Design review of a minibinder against a bacterial DUF4440 domain-containing protein

Target sequence: MTPATIPQGFRDTNRIFEEEVVGKGDFAALARVYTNDATILPPGAGMITGLAPIQEFWKQAAVALGVKSLLLHSLSVEVLGDTAYEIGRAEIVTAGDPMNVKYVVVWKHDGASWKWHVDIWNAAS

Starting binder, 86 residues: NNNFLEKKLAKMSIDEIIEAMKEQQKSMKETLKRLAKLIKKAKKGGDGGGSSAIKADIKFQAQMLKSMEVFFMMLKEELKEKLKNQ

Structure prediction before any mutation:
């Protein structure tokens, strides 16, 4: 499957997550990925709101699964002014077998960049 | 496969590794509880749509558990190596 071409501002943010957060273990870089009041909805867990708890979630999840890399494949993006909706898939390379999720991200533009405002994912199938 | 976790393991103290192993066991137990609940739901559910989604979730939780077990073994091996060098 060939991923859809998405606008550069969305690609820039997704690359920060892939390369800096996951690839380098720089969880402080999540401040450039998520809005300050963002919410995530992980599978099998309650909702988590706010940048600091989200940073702690990803740090702990990456350790628990032995995450080596993560690749985001955007399938579609619909832009509605300063808000956008993305549907995508991700492949997560772990200490064990690779894992695949499907996701929806609601984006907000904060005047400088596009950031993830709501992030929900579950098993790809 | 060059990742931050392998570099972090090399720098961890013995006490830090022991604590990480305890936290890993806790995460594995939590995943096992979720898996048990999903298996129970799968046995009760007879409809095709709900049953298919639950089976996908069971597979996902089992994959997570496998990854946690592999990383636990990495922690254990690093502990053994550090204890040899005391």
């Amino acid at each position: 499957m060939t991923p859809a071409t998405i606008p550069q501002g969305f690609r820039d943010t997704n690359r920060i997550f892939e390369e800096e957060v996951v690839g380098k273990g720089d969880f402080a870089a999540l401040a450039r990925v998520y809005t300050n009041d963002a919410t995530i909805l992980p599978p099998g867990a309650g909702m988590i709101t706010g940048l600091a708890p989200i940073q702690e979630f990803w740090k702990q999840a990456a350790v628990a699964l032995g995450v080596k890399s993560l690749l985001l494949h955007s399938l579609s993006v619909e832009v509605l002014g300063d808000t956008a909706y993305e549907i995508g898939r991700a492949e997560i390379v772990t200490a064990g077998d690779p894992m695949n999720v499907k996701y929806v991200v609601v984006w907000k533009h904060d005047g400088a960049s596009w950031k993830w405002h709501v992030d929900i994912w579950n098993a790809a199938s | 496969n060059n990742n931050f976790l392998e570099k972090k393991l090399a720098k961890m103290s013995i006490d830090e590794i022991i604590e990480a192993m305890k936290e890993q066991q806790k995460s594995m137990k939590e995943t096992l509880k979720r898996l048990a609940k999903l298996i129970k739901k799968a046995k009760k559910g007879g409809d095709g749509g709900g049953s298919s989604a639950i089976k996908a979730d069971i597979k996902f939780q089992a994959q997570m558990l496998k990854s946690m077990e592999v990383f636990f073994m990495m922690l254990k091996e690093e502990l053994k190596e550090k204890l040899k060098n005391q």

The site centred on the end of a target helix (V63 to L65), the loop after it, and neighbouring strands carrying T94, M99 and V101. Binder helix 3 lay across this largely nonpolar surface from F60 to F71, with support from Q24 and R34 in helix 2. The binder's N3, F4 and F5 reached an adjoining patch around target G25, F27 and K68. All structures and effects on binding described here came from computational prediction, with none measured in a laboratory.

1. Q63T was predicted to bind more weakly than the starting design and was dropped. In helix 3, threonine rested against target M99 as glutamine had. The differences appeared near the binder's N-terminus: N3 left target K68, F4 left target F27, and L5 traded target V63 for K68. Those shifts may account for the result, since the local contact did not.

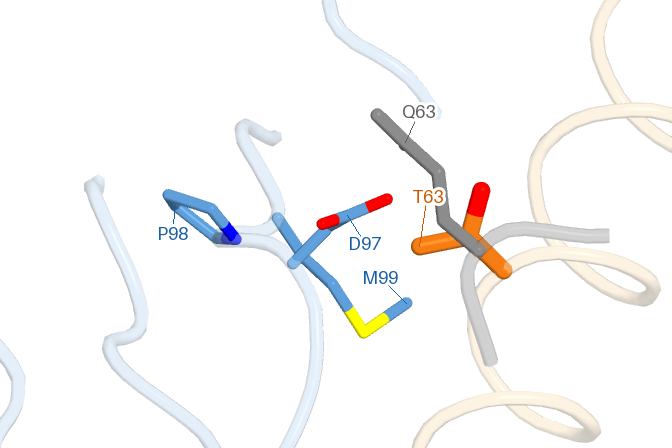
Q63T beside target D97, P98 and M99, with the old side chain gray, the new one orange and target residues blue. In every panel, a dashed line is a polar contact in that particular model; the discussion ignores those that don't recur across predictions.

2. N1Q/M64I also weakened predicted binding relative to the start. Binder N1 had made no stable contact, whereas M64 in helix 3 had lain against target L65 and M99. The variant could not be placed reliably. Branched isoleucine may fit there less well than flexible methionine, though the mutations were not separated.

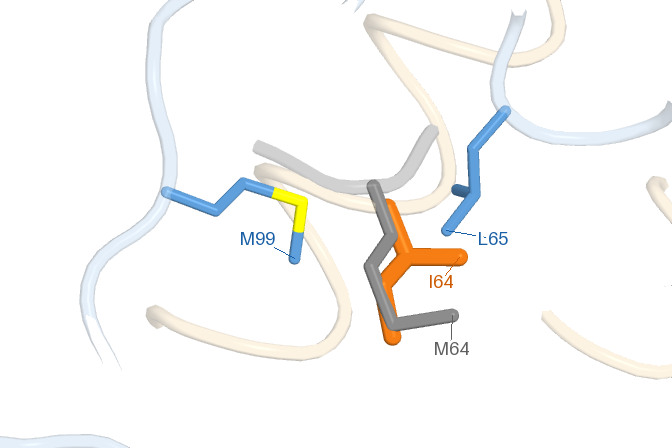
M64I with target L65 and M99.

3. F71A was predicted to bind more tightly and became the best design so far. The helix 3 phenylalanine had pressed on target G66, while alanine only grazed that area. Binder N3 gained contact with G66, and F4 gained target V63 and a backbone hydrogen bond to target V67, although F4 and L5 gave up other contacts. Removing the ring plausibly let the binder settle differently against the loop.

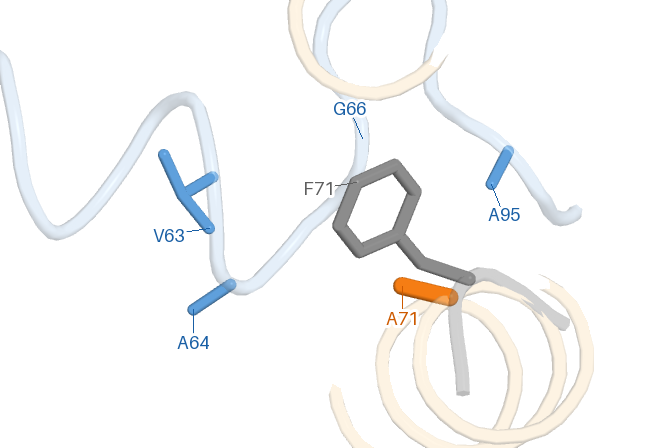
F71A with target V63, A64, G66 and A95.

4. With N3T/F60I/A71L, the F71A design was predicted to bind far more weakly, and no dependable pose emerged. Binder N3 had lain along target G66 to K68, and F60 had covered target M99, V101 and A123. Disturbing either contact, or restoring bulk at position 71, could have been responsible.

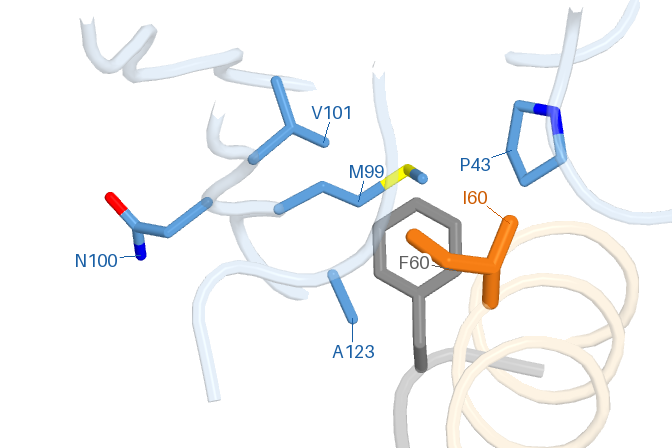
F60I among target P43, M99, V101 and A123.

5. K7L/R34S left predicted binding about the same and was not kept. In helix 1, leucine could not replace the hydrogen bond from K7 to the backbone of target G23. In helix 2, serine lost the contact R34 had made with target G44. Neither interaction appeared essential.

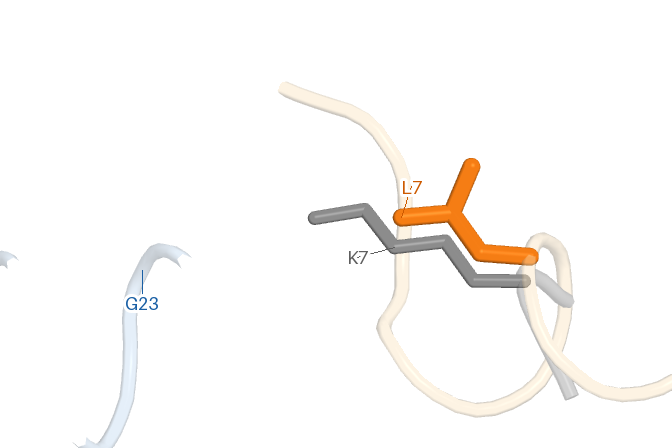
K7L near target G23.

6. K7S/K8L/S67G was predicted to bind far more weakly, and its position on the target was uncertain. Binder K7 had seemed dispensable, and K8 had only brushed target V63. S67, however, had touched target L65 and hydrogen-bonded to target T94 and the G96 backbone. Glycine removes that hydroxyl and tends to destabilize helices, making S67G the likeliest cause, though an unproven one.

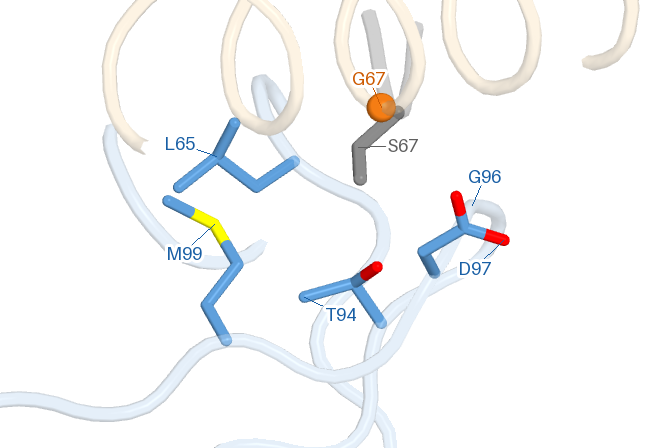
S67G with target L65, T94, G96, D97 and M99.

7. For N3Q/K66R, the prediction was weaker binding. Arginine preserved the salt bridge from binder position 66 to target D97, but glutamine at position 3 lost its hold on target G66 to K68. Binder F4 also moved from target F27, A62 and V63 toward G23 and K24. This suggested that the trouble lay at the N-terminus.

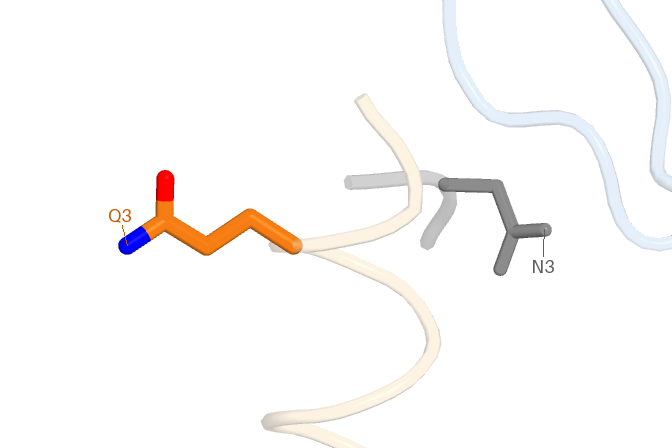
N3Q, with the old binder laid onto the new pose and no target residue near enough to draw.

8. A56I/K66R was predicted to bind about as tightly as the F71A design, which stayed in place. Isoleucine in helix 3 met target S125 as alanine had, and the salt bridge to target D97 survived. The apparent tolerance of K66R pointed further toward N3Q as the liability in round 7.

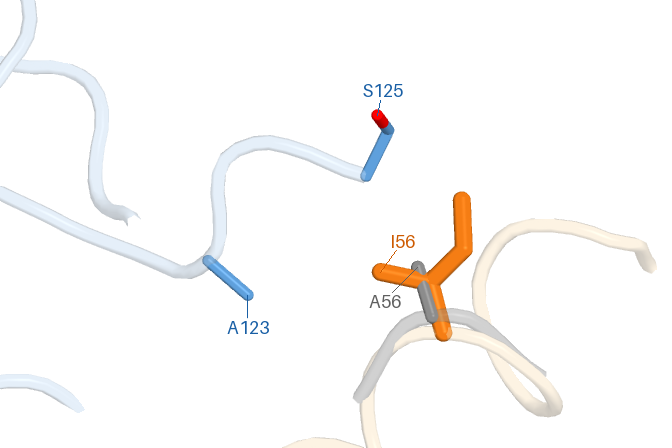
A56I beside target A123 and S125.

9. N3V alone was predicted to bind more weakly. Valine made no lasting contact with target G66 to K68, and the hydrogen bonds from binder F4 to target V67 and from binder K7 to target G23 disappeared. New contacts by binder K8 and R34 did not compensate. Since glutamine had also lost contact, asparagine's particular shape may have mattered more than polarity alone.

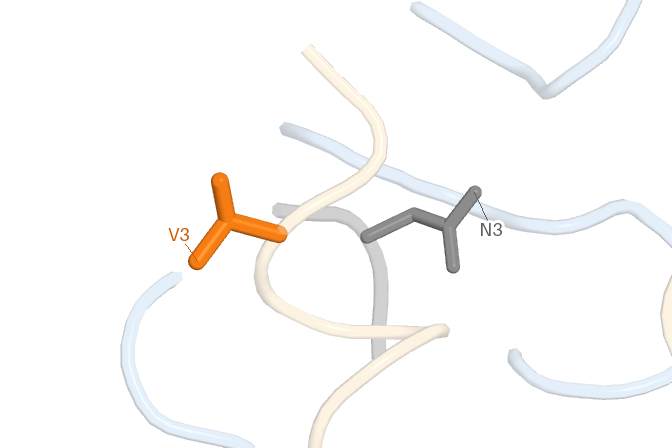
N3V, with the old binder superimposed on the new pose and no target residue within drawing range.

10. N3I/A56H/F60L gave far weaker predicted binding and no trustworthy placement. It replaced the loop asparagine again, put a bulky histidine where alanine had met target S125, and removed the aromatic ring from target M99, V101 and A123. The individual costs could not be distinguished.

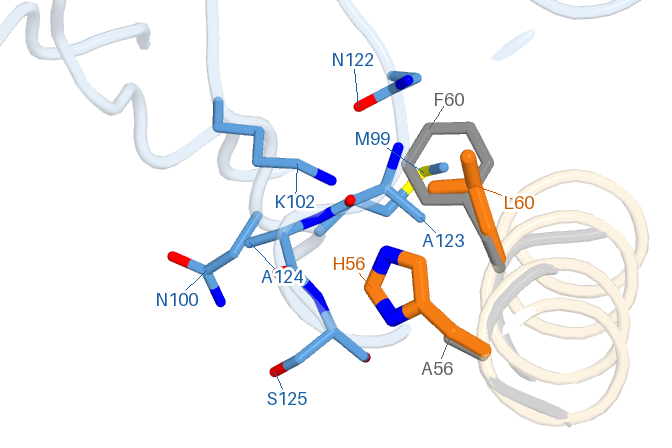
F60L and A56H, with the variant laid onto the earlier design's pose, near target M99, A123 and S125.

11. L5F/A20Q/A56S was predicted to bind more tightly, and all three mutations joined F71A in the best design so far. Where leucine had skimmed target V63, binder F5 lay against V63 and G66. Q20 gave helix 2 a new contact with V63, and S56 hydrogen-bonded to the backbone of target S125. Fuller burial of the nonpolar valine and the added polar contact may together have outweighed the loss of hydrogen bonds to target V67 and G23.

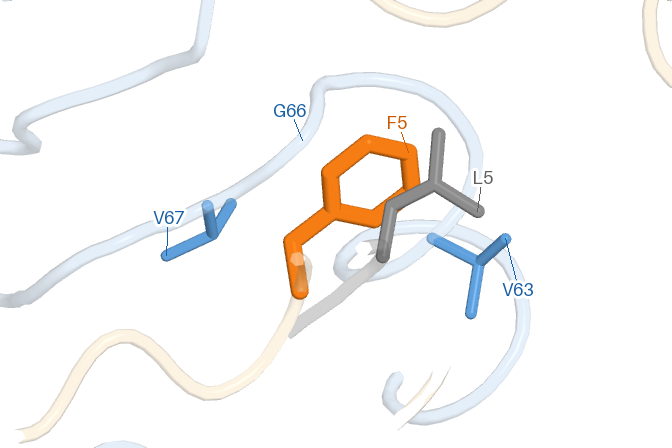
L5F with target V63, G66 and V67.

12. Adding K7R/L75M tightened predicted binding again, and both mutations were carried forward. Binder K7 had by then no stable partner, whereas arginine, with its longer reach and additional donors, restored the hydrogen bond to the backbone of target G23. M75 lightly touched target V63, where leucine had made no regular contact. Either mutation could have contributed.

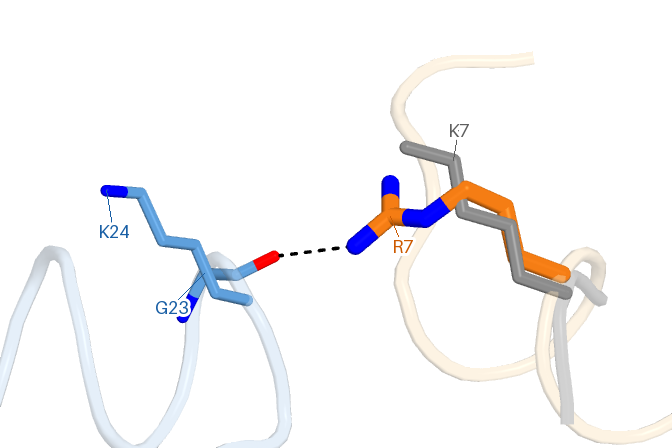
K7R beside target G23 and K24.

13. F4Y/K26E/A42L made no appreciable difference to predicted binding, so the round 12 design was retained. Tyrosine kept the ring's contacts with target G25 and F27 and added A62. Binder positions 26 and 42, both in helix 2, did not engage the target before or after.

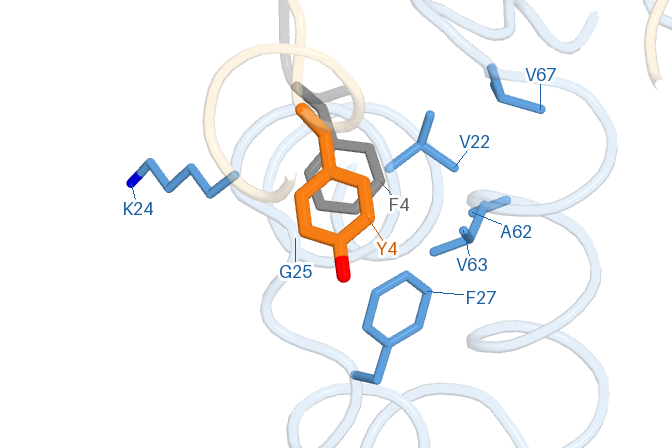
F4Y among target residues including G25, F27 and A62.

14. F60W/A71P was predicted to bind far more weakly. Tryptophan met target P43, M99, V101 and A123 just as phenylalanine had, and proline rested on target L65 and A95. Binder S67 lost target L65 and binder K8 lost target V63, while N3 gained loop contacts. These exchanges hardly explained so large a drop. Proline may have strained helix 3, or tryptophan may have crowded its patch.

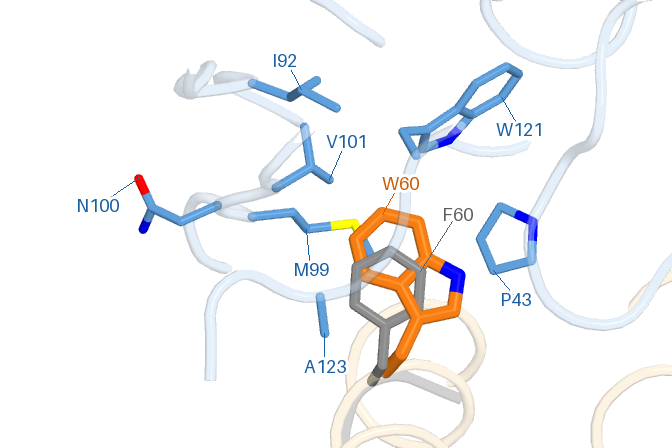
F60W with target P43, M99, V101, W121 and A123.

15. Far weaker binding was also predicted for F4L/Q24E/M68I, which had no reliable pose. The mutations removed the ring beside target G25 and F27 and put a branched side chain where methionine had met target A64 and L65. Binder Q24 had also hydrogen-bonded to the A64 backbone, probably as a donor, a role charged glutamate cannot fill. Any of these could have mattered.

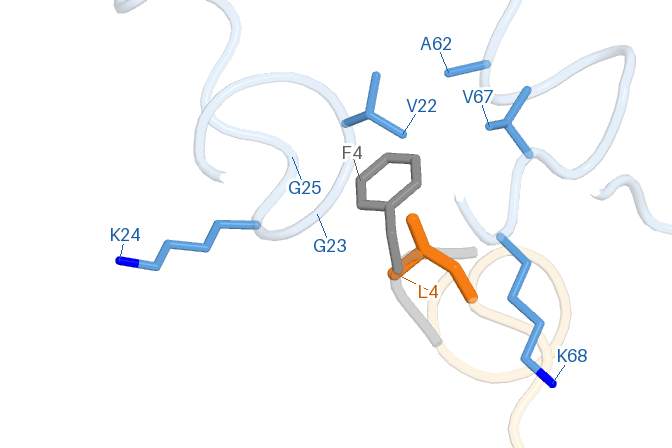
F4L near target V22, G25, A62 and V67.

16. F4Y/Q63S was predicted to bind about as tightly as the round 12 design and was not adopted. Tyrosine again added target A62, and serine maintained contact with target M99. Glutamine's length therefore seemed unnecessary at binder position 63. The setback in round 1 may have reflected threonine's branching or the different background.

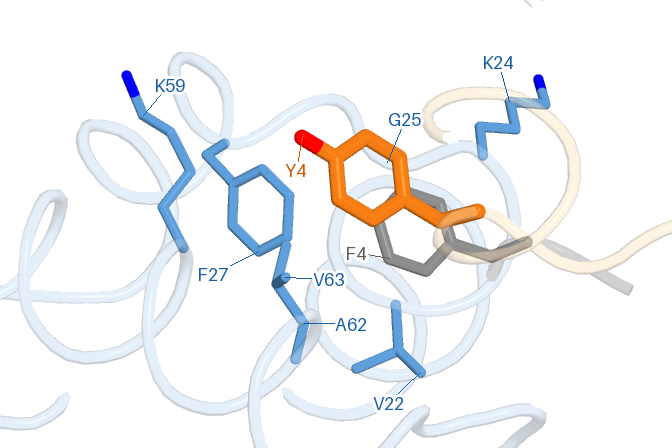
F4Y with target K24, G25, F27, A62 and V63.

17. With F4W/R7K, predicted binding was essentially unchanged. Tryptophan spread beyond target G25 and F27 onto K24, A62 and V63, and hydrogen-bonded to the backbone of target V22. Meanwhile, lysine lost the bond to target G23, binder N3 left target K68, and binder K8 left target V63. The gains and losses may have cancelled.

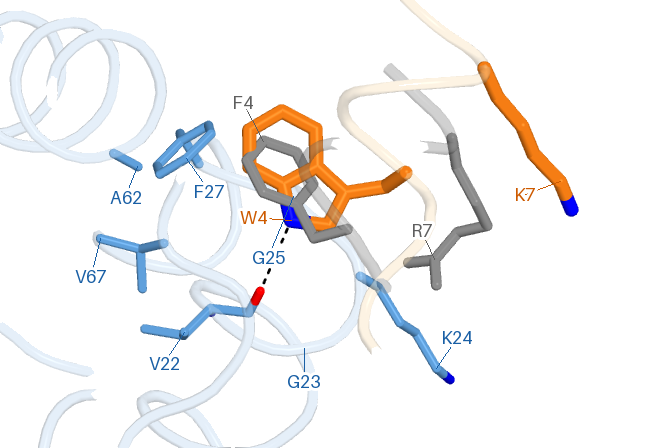
F4W and R7K with target V22, G23, G25, F27 and A62.

The best design overall came from round 12 and carried L5F/K7R/A20Q/A56S/F71A/L75M. It was predicted to bind far more tightly than the start, with a confidently modelled interface.

Final sequence: NNNFFERKLAKMSIDEIIEQMKEQQKSMKETLKRLAKLIKKAKKGGDGGGSSAIKSDIKFQAQMLKSMEVAFMMMKEELKEKLKNQ

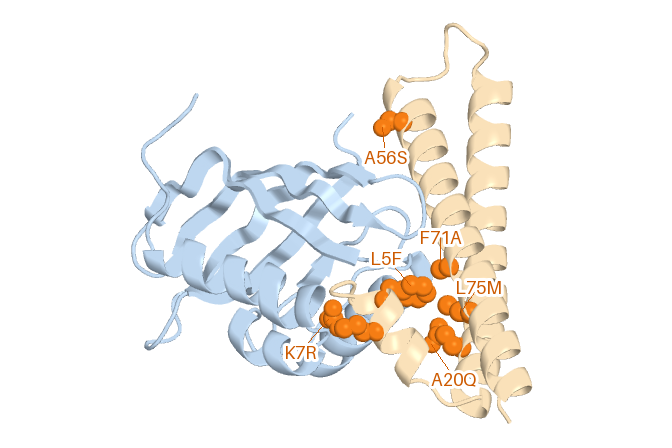
The whole final complex, with the target pale blue, the binder pale orange and side chains that differ from the start as orange spheres.

The predictions favored a binder whose helix 3 covered the target's nonpolar surface, with F60 over target M99, V101 and A123, and flexible M64 and M68 against target L65. Polar partners bordered this core: binder S67 for target T94, a positive side chain at 66 for target D97, and binder Q24 and S56 for the target backbone. Variants altering positions 24, 60, 64, 67 or 68 all had weaker predicted binding, though always alongside other mutations. The clearest single preferences were alanine over phenylalanine at 71 and asparagine over valine at 3.

At the adjoining patch, the predictions favored keeping binder N3 and an aromatic residue at 4, where larger rings brought no net gain. Binder F5 and Q20 around target V63, and R7 reaching target G23, belonged to the favorable combinations. The changes to avoid, on this computed evidence, were replacing N3 or F60, restoring bulk at 71, and putting glycine or proline into the binding face of helix 3.